The target is a STAS domain-containing protein from Intrasporangiaceae, possibly just one domain of it, and the binder is a nanobody.

Target sequence: MTAIDESATYARSTTLREASLTQDLLGLRSTVADVLLSHAGRVVVDVSDLDRPSSSAVAALLWAKRSCARAGVEFEVRGARTSNRDVLRRCGLRLGDGGRQ

Starting binder: EVQLVESGGGLVQPGGSLRLSCAASGRTFSNFIMAWFRQAPGQEREFVAGINSNSGRTLYADSVRGRFTNSRDNSKNTLYLQMNSLRAEDTAVYYCAAIDILTTGGSIDPSSVDYWGQGTLVTVSS

This is the structural model for those sequences.
């Protein structure tokens, strides 16, 4: 059986930005829905433009993580600022910046 | 609120075709996964097909892949299930379902469905 890099064939990313968070949350919802339907690939959420994750942003990220877990799909948060990493990690989010990209 | 009304069920011979419709009233589908489930006598409801209302991406249960096509007409707020090469095991009540991915965690099983239609009976028999 030949190994296949599924992240290269199906990976979806979206960005949560402080200034446009309401719209970006709609984009996150659609991205997760697509992956749940396909049951393939993974979801990557870039949070580099969040200065302090609001309760809405954290709730949405946890919702996305839970939804992906139910579908057997990987979920990753990238770009977390150093000041936010502890909080996000304690909420149970997997951060994609553990000393390598 | 979303209200769902199925139609198009009936009696059909094995190998035949049938097209189910699900008319949705009210709001747009933008935050919903629209899906078809079915329930044969004595069985649990099972997923048949789903579509992301926003992107159009579709998924099918293995038992129907290649035979059924899920589609939508946004101008009419209507979901369709084209069923080809029907078999006796496809006999069931077919339900249209809407899943608000925000309130249910995005799962596509019966417990996650926010709105059900009344169901339409499909019988595949000689």
């Amino acid at each position: 059986m030949t190994a296949i890099d599924e992240s290269a064939t199906y990976a979806r990313s979206t960005t949560l930005r402080e200034a446009s968070l309401t719209q970006d949350l709609l984009g996150l919802r659609s991205t997760v829905a697509d992956v749940l339907l396909s049951h393939a690939g993974r979801v990557v959420v870039d949070v580099s433009d969040l200065d302090r994750p609001s309760s809405s942003a954290v709730a949405a990220l946890l919702w996305a993580k839970r939804s992906c877990a139910r579908a057997g799909v990987e979920f990753e948060v990238r770009g977390a600022r150093t000041s936010n990493r502890d909080v996000l990690r304690r909420c149970g989010l997997r951060l994609g910046d553990g000393g390598r990209q | 609120e979303v209200q769902l009304v199925e139609s198009g069920g009936g009696l059909v011979q094995p190998g035949g075709s049938l097209r189910l419709s699900c008319a949705a009233s009210g709001r747009t589908f933008s935050n919903f996964i629209m899906a078809w489930f079915r329930q044969a006598p004595g069985q649990e409801r099972e997923f048949v097909a789903g579509i992301n209302s926003n992107s159009g991406r579709t998924l099918y249960a293995d038992s129907v892949r290649g035979r059924f096509t899920n589609s939508r007409d946004n101008s009419k707020n209507t979901l369709y299930l084209q069923m080809n090469s029907l078999r006796a095991e496809d006999t069931a009540v077919y339900y249209c379902a809407a899943i608000d991915i925000l309130t249910t965690g995005g799962s596509i099983d019966p417990s996650s469905v926010d709105y059900w239609g009344q169901g339409t009976l499909v019988t595949v028999s000689s």

The site spans a helical stretch from target Leu26 to Leu37, the adjoining loop, Tyr10 on a strand, and helical residues from Trp63 to Ala71. Numbering is sequential along each chain, not by an antibody scheme. Every structure and binding effect here is computed, not measured. The parent is the best design so far, and substitutions are always in the binder.

Problem: The starting binder has no reliable placement on the target, so Ile33 in CDR1 and Thr104 and Gly106 in CDR3 have no assignable contacts. Categorise I33V/T104I/G106I: affinity-enhancing, affinity-reducing or affinity-neutral.

Solution: Affinity-reducing, by prediction. The variant cannot be placed either, so contacts offer no explanation. The parent stays.

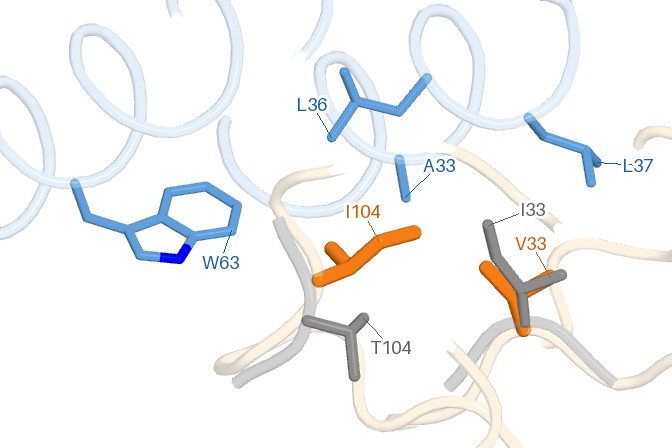
T104I and I33V near target Ala33, Leu36, Leu37 and Trp63, with the old binder overlaid on the new pose (old side chains gray, new orange, target residues blue). The close-ups each come from a single predicted structure, whose polar contacts are dashed; the text counts only contacts that most of the models share.

Problem: Asn31 in CDR1 and Thr103 and Pro110 in CDR3 likewise lack defined partners. Does N31W/T103Y/P110E compromise binding?

Solution: It doesn't; it strengthens predicted binding, and the variant becomes the parent. Trp31 lies against target Leu26 and Arg29, with a backbone hydrogen bond to the latter. Tyr103 and Glu110 make no lasting contact. The broad indole may help seat the binder, though its effect is not isolated.

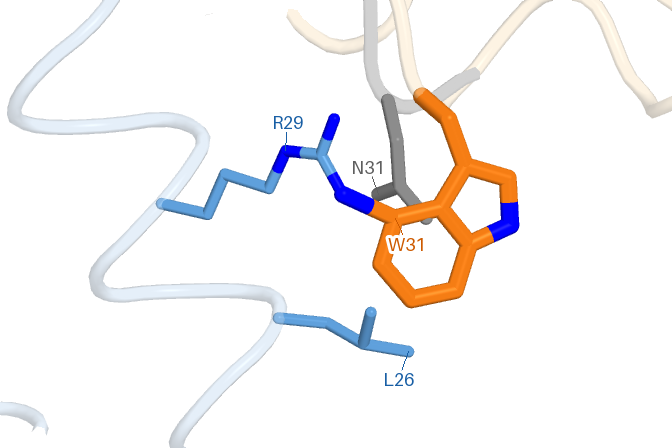
N31W with target Leu26 and Arg29.

Problem: Trp31 touches target Leu26 and Arg29, and Leu102 in CDR3 touches target Arg29 and Trp63. You need a binder at least as good as the parent. Does W31N/L102G clear that bar?

Solution: Yes, it roughly matches it in the prediction, though the parent is kept. Asn31 retains only the Leu26 contact, while Gly102 forms a backbone hydrogen bond to Trp63. Gains and losses may cancel, and Trp31 appears dispensable in this combination.

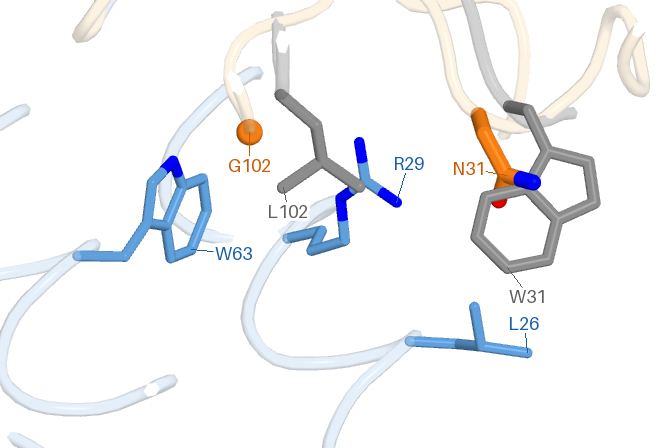
W31N and L102G with target Leu26, Arg29 and Trp63.

Problem: Ile33 rests against target Ala33 and Leu37, and Ile108 in CDR3 against target Leu36 and Leu37. Describe the consequence of I33W/I108F.

Solution: Decline, predicted to be steep. No dependable pose remains, and the parent stays. Two aromatic rings added at once may overcrowd this hydrophobic patch.

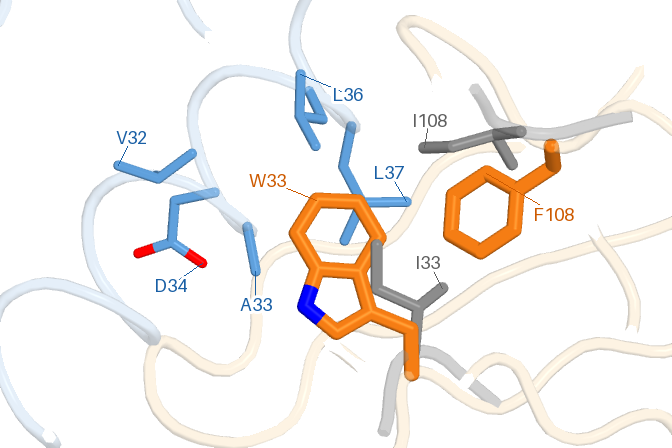
I33W and I108F overlaid on the parent's pose, with target Val32, Ala33, Asp34, Leu36 and Leu37.

Problem: In CDR2, Gly50 grazes target Leu37 and Leu59 leans on it. Gly105 in CDR3 makes a backbone hydrogen bond to target Arg70. Could G50L/L59I/G105N boost affinity?

Solution: No, it is predicted to reduce binding, and the parent stays. The placement becomes uncertain, perhaps because a leucine at position 50 takes space that target Leu37 needs.

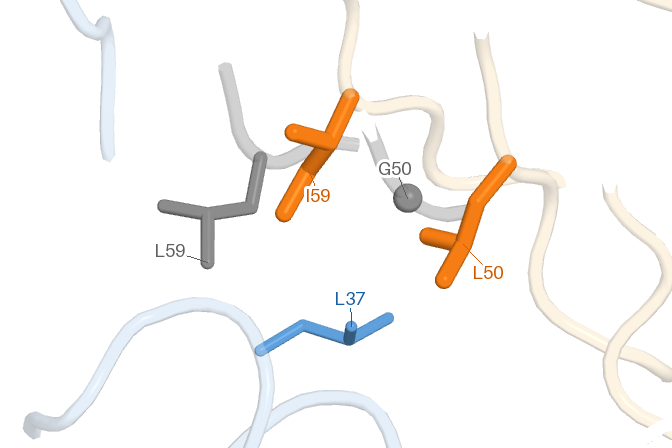
L59I and G50L with target Leu37.

Problem: Asn52 in CDR2 hydrogen-bonds to target Ser30, including its backbone, and to target Asp34. Ile108 contacts target Leu36 and Leu37. What does N52D/I108V do to binding strength?

Solution: Predicted strength decreases, the pose is unresolved, and the parent stays. Aspartate lacks asparagine's amide donor and would face another negative charge at Asp34, a plausible cause. The shorter Val108 may contribute.

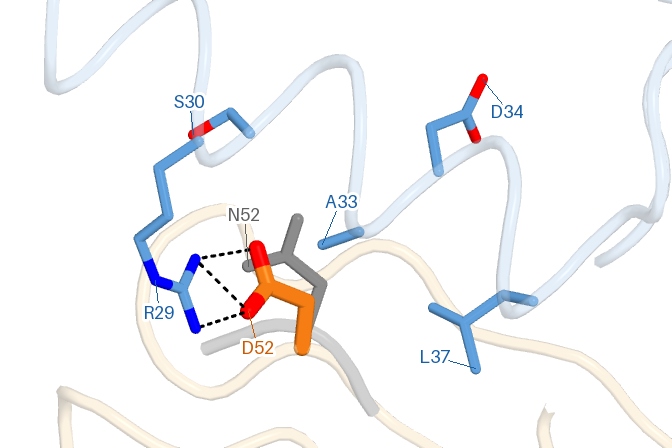
N52D with target Arg29, Ser30, Ala33, Asp34 and Leu37.

Problem: Leu59 touches target Leu37, and the Gly105 backbone bonds to target Arg70. Is L59Y/G105R affinity-enhancing, affinity-reducing or affinity-neutral?

Solution: Affinity-enhancing in the model, so both substitutions carry forward. Tyr59 contacts target Asp34, Leu37 and Ser38 and hydrogen-bonds to Asp34, while Arg105 preserves the backbone bond. Binder Phe47, Asn52 and Thr104 gain packing, but Trp31 loses its hydrogen bond and Asp100 its salt bridge to target Arg29. Tyrosine's longer reach and hydroxyl plausibly help outweigh those losses.

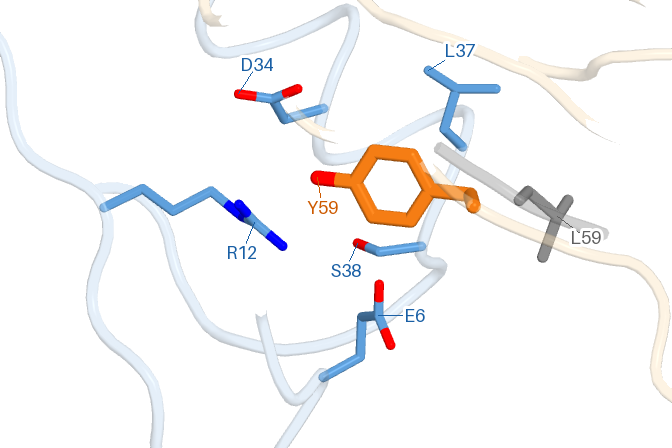
L59Y with target Glu6, Arg12, Asp34, Leu37 and Ser38.

Problem: Leu102 now touches target Arg29, and Ile108 target Leu36. Tell me if L102G/I108W compromises binding.

Solution: No, it is predicted to strengthen it, giving a new parent. The Gly102 backbone bonds to target Trp63, Trp108 covers target Leu37, and Thr104 gains contact with target Ala33 and Leu37. Some packing by Ile33, Phe47 and Tyr59 is lost, and Arg105 nears the like charge of target Arg70. Glycine may let CDR3 settle while tryptophan adds nonpolar surface.

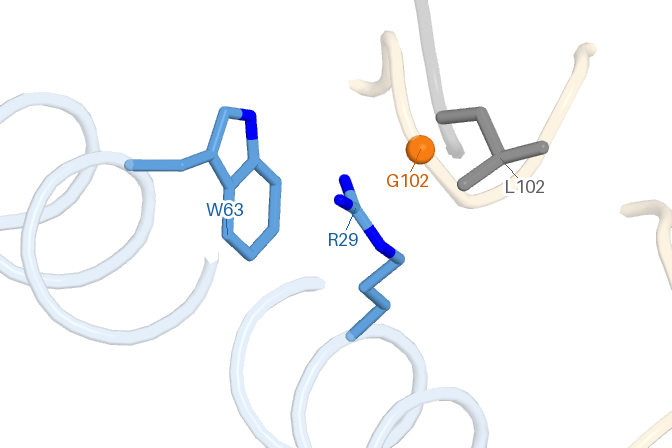
L102G with target Arg29 and Trp63.

Problem: Ile33 contacts target Leu37, and Thr104 target Ala33 and Leu37. Is I33K/T104V at least as good as the parent?

Solution: No, it falls far short in the prediction and has no reliable pose, so the parent stays. Lysine probably brings an unpaired charge into a nonpolar patch. Valine keeps threonine's shape but loses its hydroxyl, which may also matter.

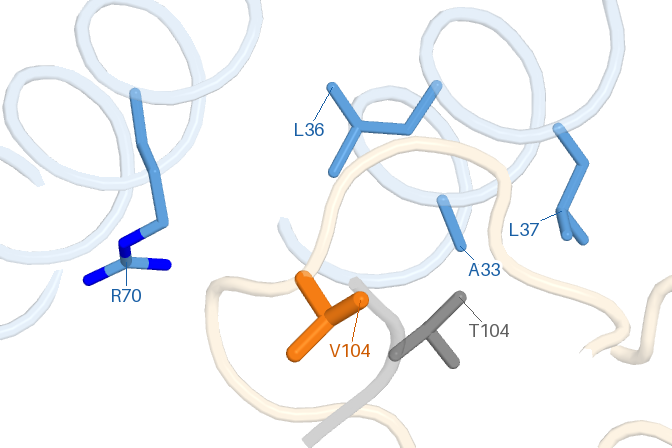
T104V overlaid on the parent's pose, with target Ala33, Leu36, Leu37 and Arg70.

Problem: Ile33 touches target Leu37. In CDR2, Asn54 and Ser55 hydrogen-bond to target Ser30 and Asp34 respectively, and Arg57 lies against Asp34, near target Arg12. What follows from I33L/N54L/S55R/R57K?

Solution: Decline, as modelled, so the parent stays. Leu33 touches target Ala33 and Leu37, and Leu54 meets target Leu26 and Ser30 but loses the hydrogen bond. Arg55 forms a salt bridge with Asp34, yet both it and Lys57 sit near Arg12. Repulsion and the lost bond may outweigh the added contacts.

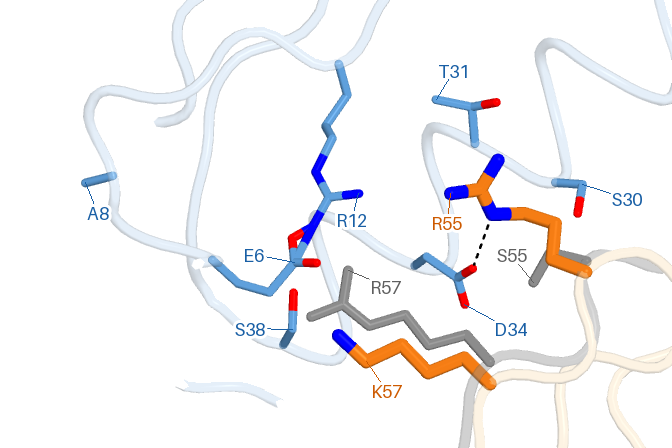
S55R and R57K with target Arg12, Ser30, Thr31 and Asp34.

Problem: Ile33 and Thr104 both meet target Leu37, and Thr104 also touches target Ala33. Could I33S/T104G raise affinity?

Solution: No, predicted binding drops sharply, and the parent stays. The binder has no settled position, probably because shrinking both side chains leaves the nonpolar face of the helix poorly covered.

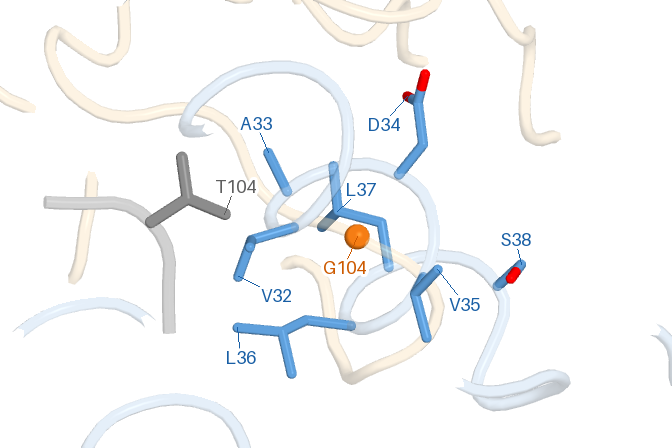
T104G overlaid on the parent's pose, with target Val32 through Ser38.

Problem: Ser55 hydrogen-bonds to target Asp34, and the Gly102 backbone to target Trp63. Identify the impact of S55G/G102P on binding strength.

Solution: Predicted strength decreases greatly, and the parent stays. The binder shifts: Pro102 meets target Leu36 and Leu37, and Gly55 has no stable partner. Trp31 and Asp100 gain backbone bonds with target Arg29, but Asn52 and Asn54 lose their bonds to target Ser30. Losing the serine hydroxyl and stiffening CDR3 may together unseat CDR2.

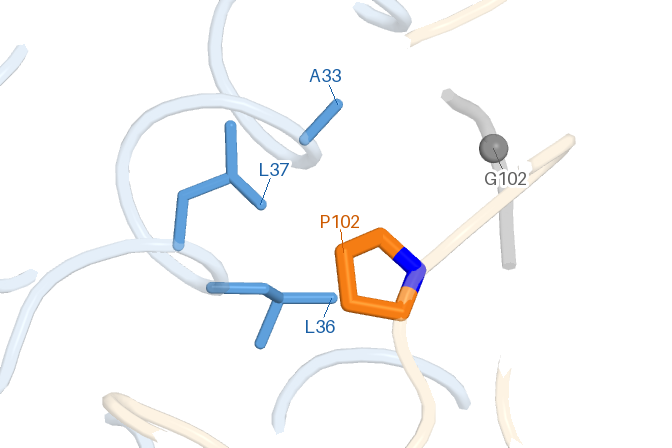
G102P with target Ala33, Leu36 and Leu37, the old binder overlaid on the new pose.

Problem: Ser55 and Gly102 still hold their bonds to target Asp34 and Trp63. Categorise S55R/G102Y by its effect on affinity.

Solution: Strongly affinity-reducing, by prediction, with no trustworthy pose. The parent stays. Arg55 may again be repelled by target Arg12, and a rigid ring at 102 may fit poorly where glycine and the more flexible leucine are accommodated.

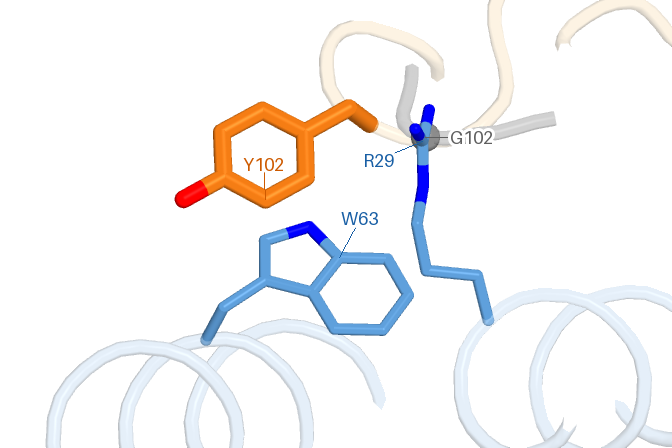
G102Y with target Arg29 and Trp63.

Problem: Binder Ser30 in CDR1 brushes target Leu26, and Tyr59 bonds to target Asp34 while touching target Leu37 and Ser38. In CDR3, Tyr103 has no regular partner and Ser107 skims Leu37. Does S30D/Y59L/Y103E/S107T compromise binding?

Solution: It doesn't; predicted binding improves, and this becomes the parent. The pose shifts. Asp30 rests on Leu26, Leu59 meets target His39, Glu103 grazes target Arg70, and Thr107 makes no steady contact. Ile33 adds target Ala33 and Leu36, and Trp31 touches target Arg29, while Gly102 loses its bond to target Trp63. Better seating of Ile33 and added negative charge near the arginines may explain the gain, and the Tyr59 hydrogen bond appears expendable.

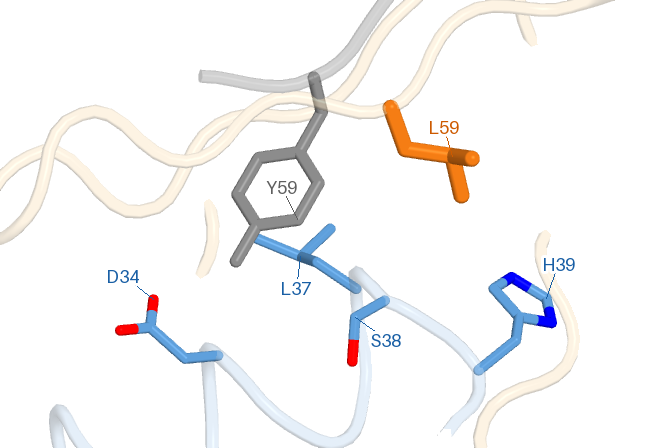
Y59L with target Asp34, Leu37, Ser38 and His39.

Problem: Trp31 touches target Arg29, Ile33 covers target Ala33, Leu36 and Leu37, and Ser55 bonds to target Asp34. Ile101 in CDR3 contacts target Arg29, Val32, Ala33 and Trp63. Does W31I/I33K/S55T/I101E at least match the parent?

Solution: No, it is predicted to fall far short, and the parent stays. No clear pose survives. The likeliest reason is that two isoleucines with largely nonpolar partners become charged residues, which are costly to remove from water.

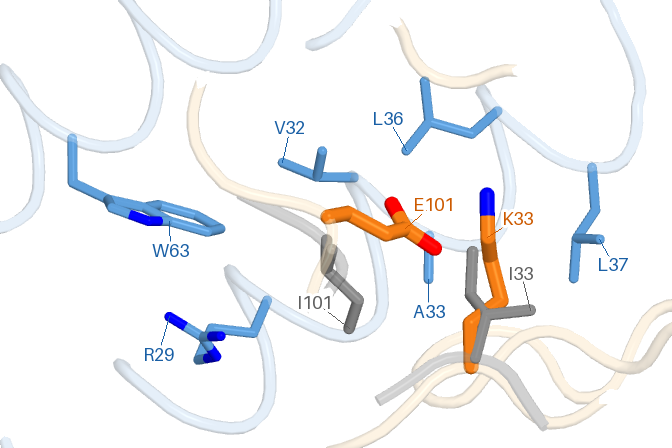
I101E and I33K overlaid on the parent's pose, with target Arg29, Val32, Ala33, Leu36, Leu37 and Trp63.

Problem: Leu59 touches target His39, and Thr104 lightly contacts target Leu36, Arg70 and Ala71. Sum up L59R/T104N.

Solution: Decline, a large one in the model, so the parent stays. Arg59 touches target Leu37 and bonds to the backbone there and at target Ser38, while Asn104 only grazes Arg70. The binder shifts, and Arg57, Ile101 and Trp108 lose links to target Ser38, Val32 and His39 respectively. The new hydrogen bonds apparently fail to repay the disturbed fit.

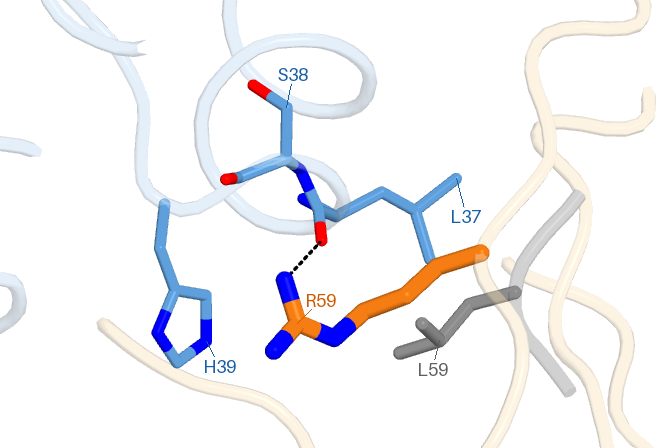
L59R with target Leu37, Ser38 and His39.

Problem: Neither Ser53 in CDR2 nor Ser112 in CDR3 contacts the target consistently. Could S53V/S112D boost affinity?

Solution: Yes, it is predicted to, and both substitutions are kept. Neither new residue makes steady contact, so any effect is probably indirect. Arg57, Leu59 and Thr104 gain packing against target Tyr10, Leu37 and Leu36 respectively, while Trp108 loses its hydrogen bond to target His39.

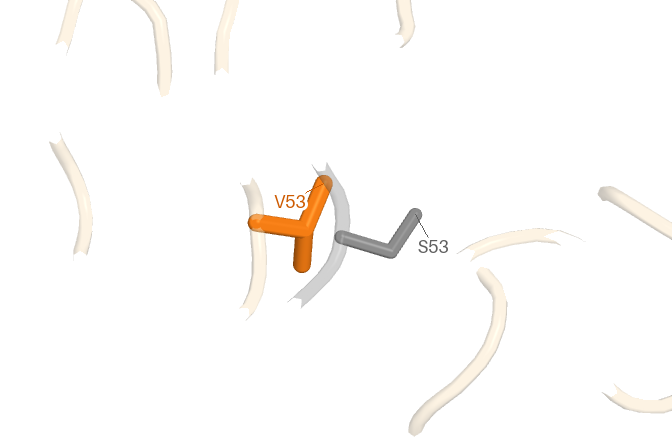
S53V, with no target residue close enough to draw.

Problem: Arg57 lies along target Tyr10, Asp34, Leu37 and Ser38. The Gly102 backbone bonds to target Arg70, Gly106 skims target Ala71, and Trp108 covers target Leu36 and Leu37. How does R57E/G102W/G106V/W108Y affect binding strength?

Solution: Predicted strength decreases greatly, the pose becomes unreliable, and the parent stays. Glu57 would put negative charge beside Asp34, and replacing two glycines may distort CDR3, though no single cause is isolated.

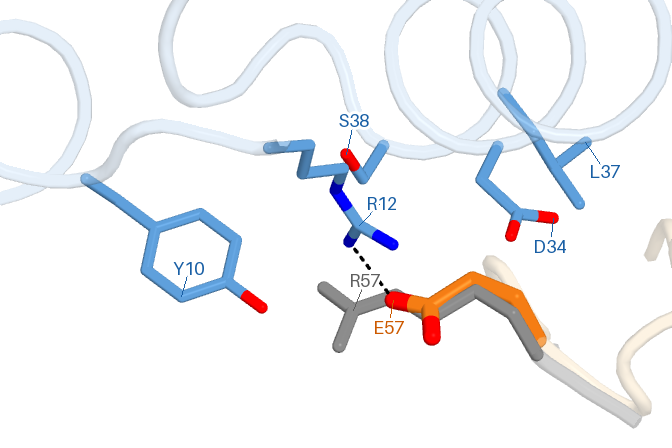
R57E with target Tyr10, Arg12, Asp34, Leu37 and Ser38.

The best design overall carries S30D/N31W/S53V/L102G/T103E/G105R/S107T/I108W/P110E/S112D, with position 59 back at leucine. Its interface is modelled with confidence, and it is predicted to bind far better than the start.

Final binder: EVQLVESGGGLVQPGGSLRLSCAASGRTFDWFIMAWFRQAPGQEREFVAGINVNSGRTLYADSVRGRFTNSRDNSKNTLYLQMNSLRAEDTAVYYCAAIDIGETRGTWDESDVDYWGQGTLVTVSS

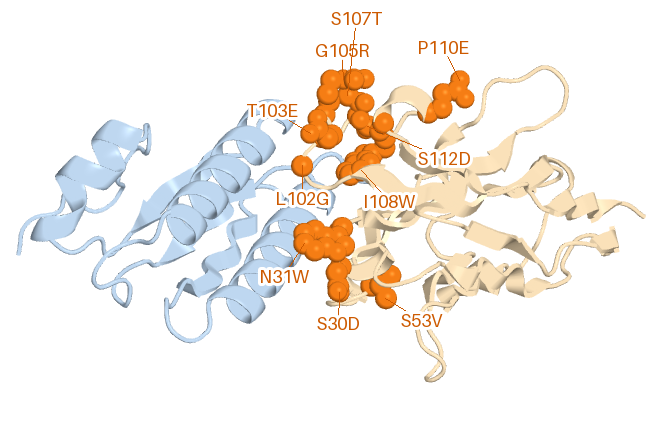
The whole final complex, target pale blue and binder pale orange, with side chains that differ from the start as orange spheres.

The predictions favor nonpolar cover for target Val32, Ala33, Leu36, Leu37 and Trp63, supplied by binder Ile33, Leu59, Ile101 and Trp108, with Thr104 alongside. They favor small, neutral hydrogen-bond donors at binder 52 and 55, where asparagine reaches target Ser30 and Asp34 and serine reaches Asp34. Arg57 extends the interface to target Tyr10, while Asp30 and Trp31 meet target Leu26 and Arg29. Glycine suits position 102, where the backbone bonds to target Arg70.

Because substitutions come in groups, the warnings are inferences. The predictions disfavor charge at 33 or 101, acids at 52 or 57 beside target Asp34, arginine at 55 near target Arg12, and proline or aromatic rings at 102. Every variant replacing Ile33, Ser55 or Thr104 is predicted to bind less well than its parent, so these are best retained.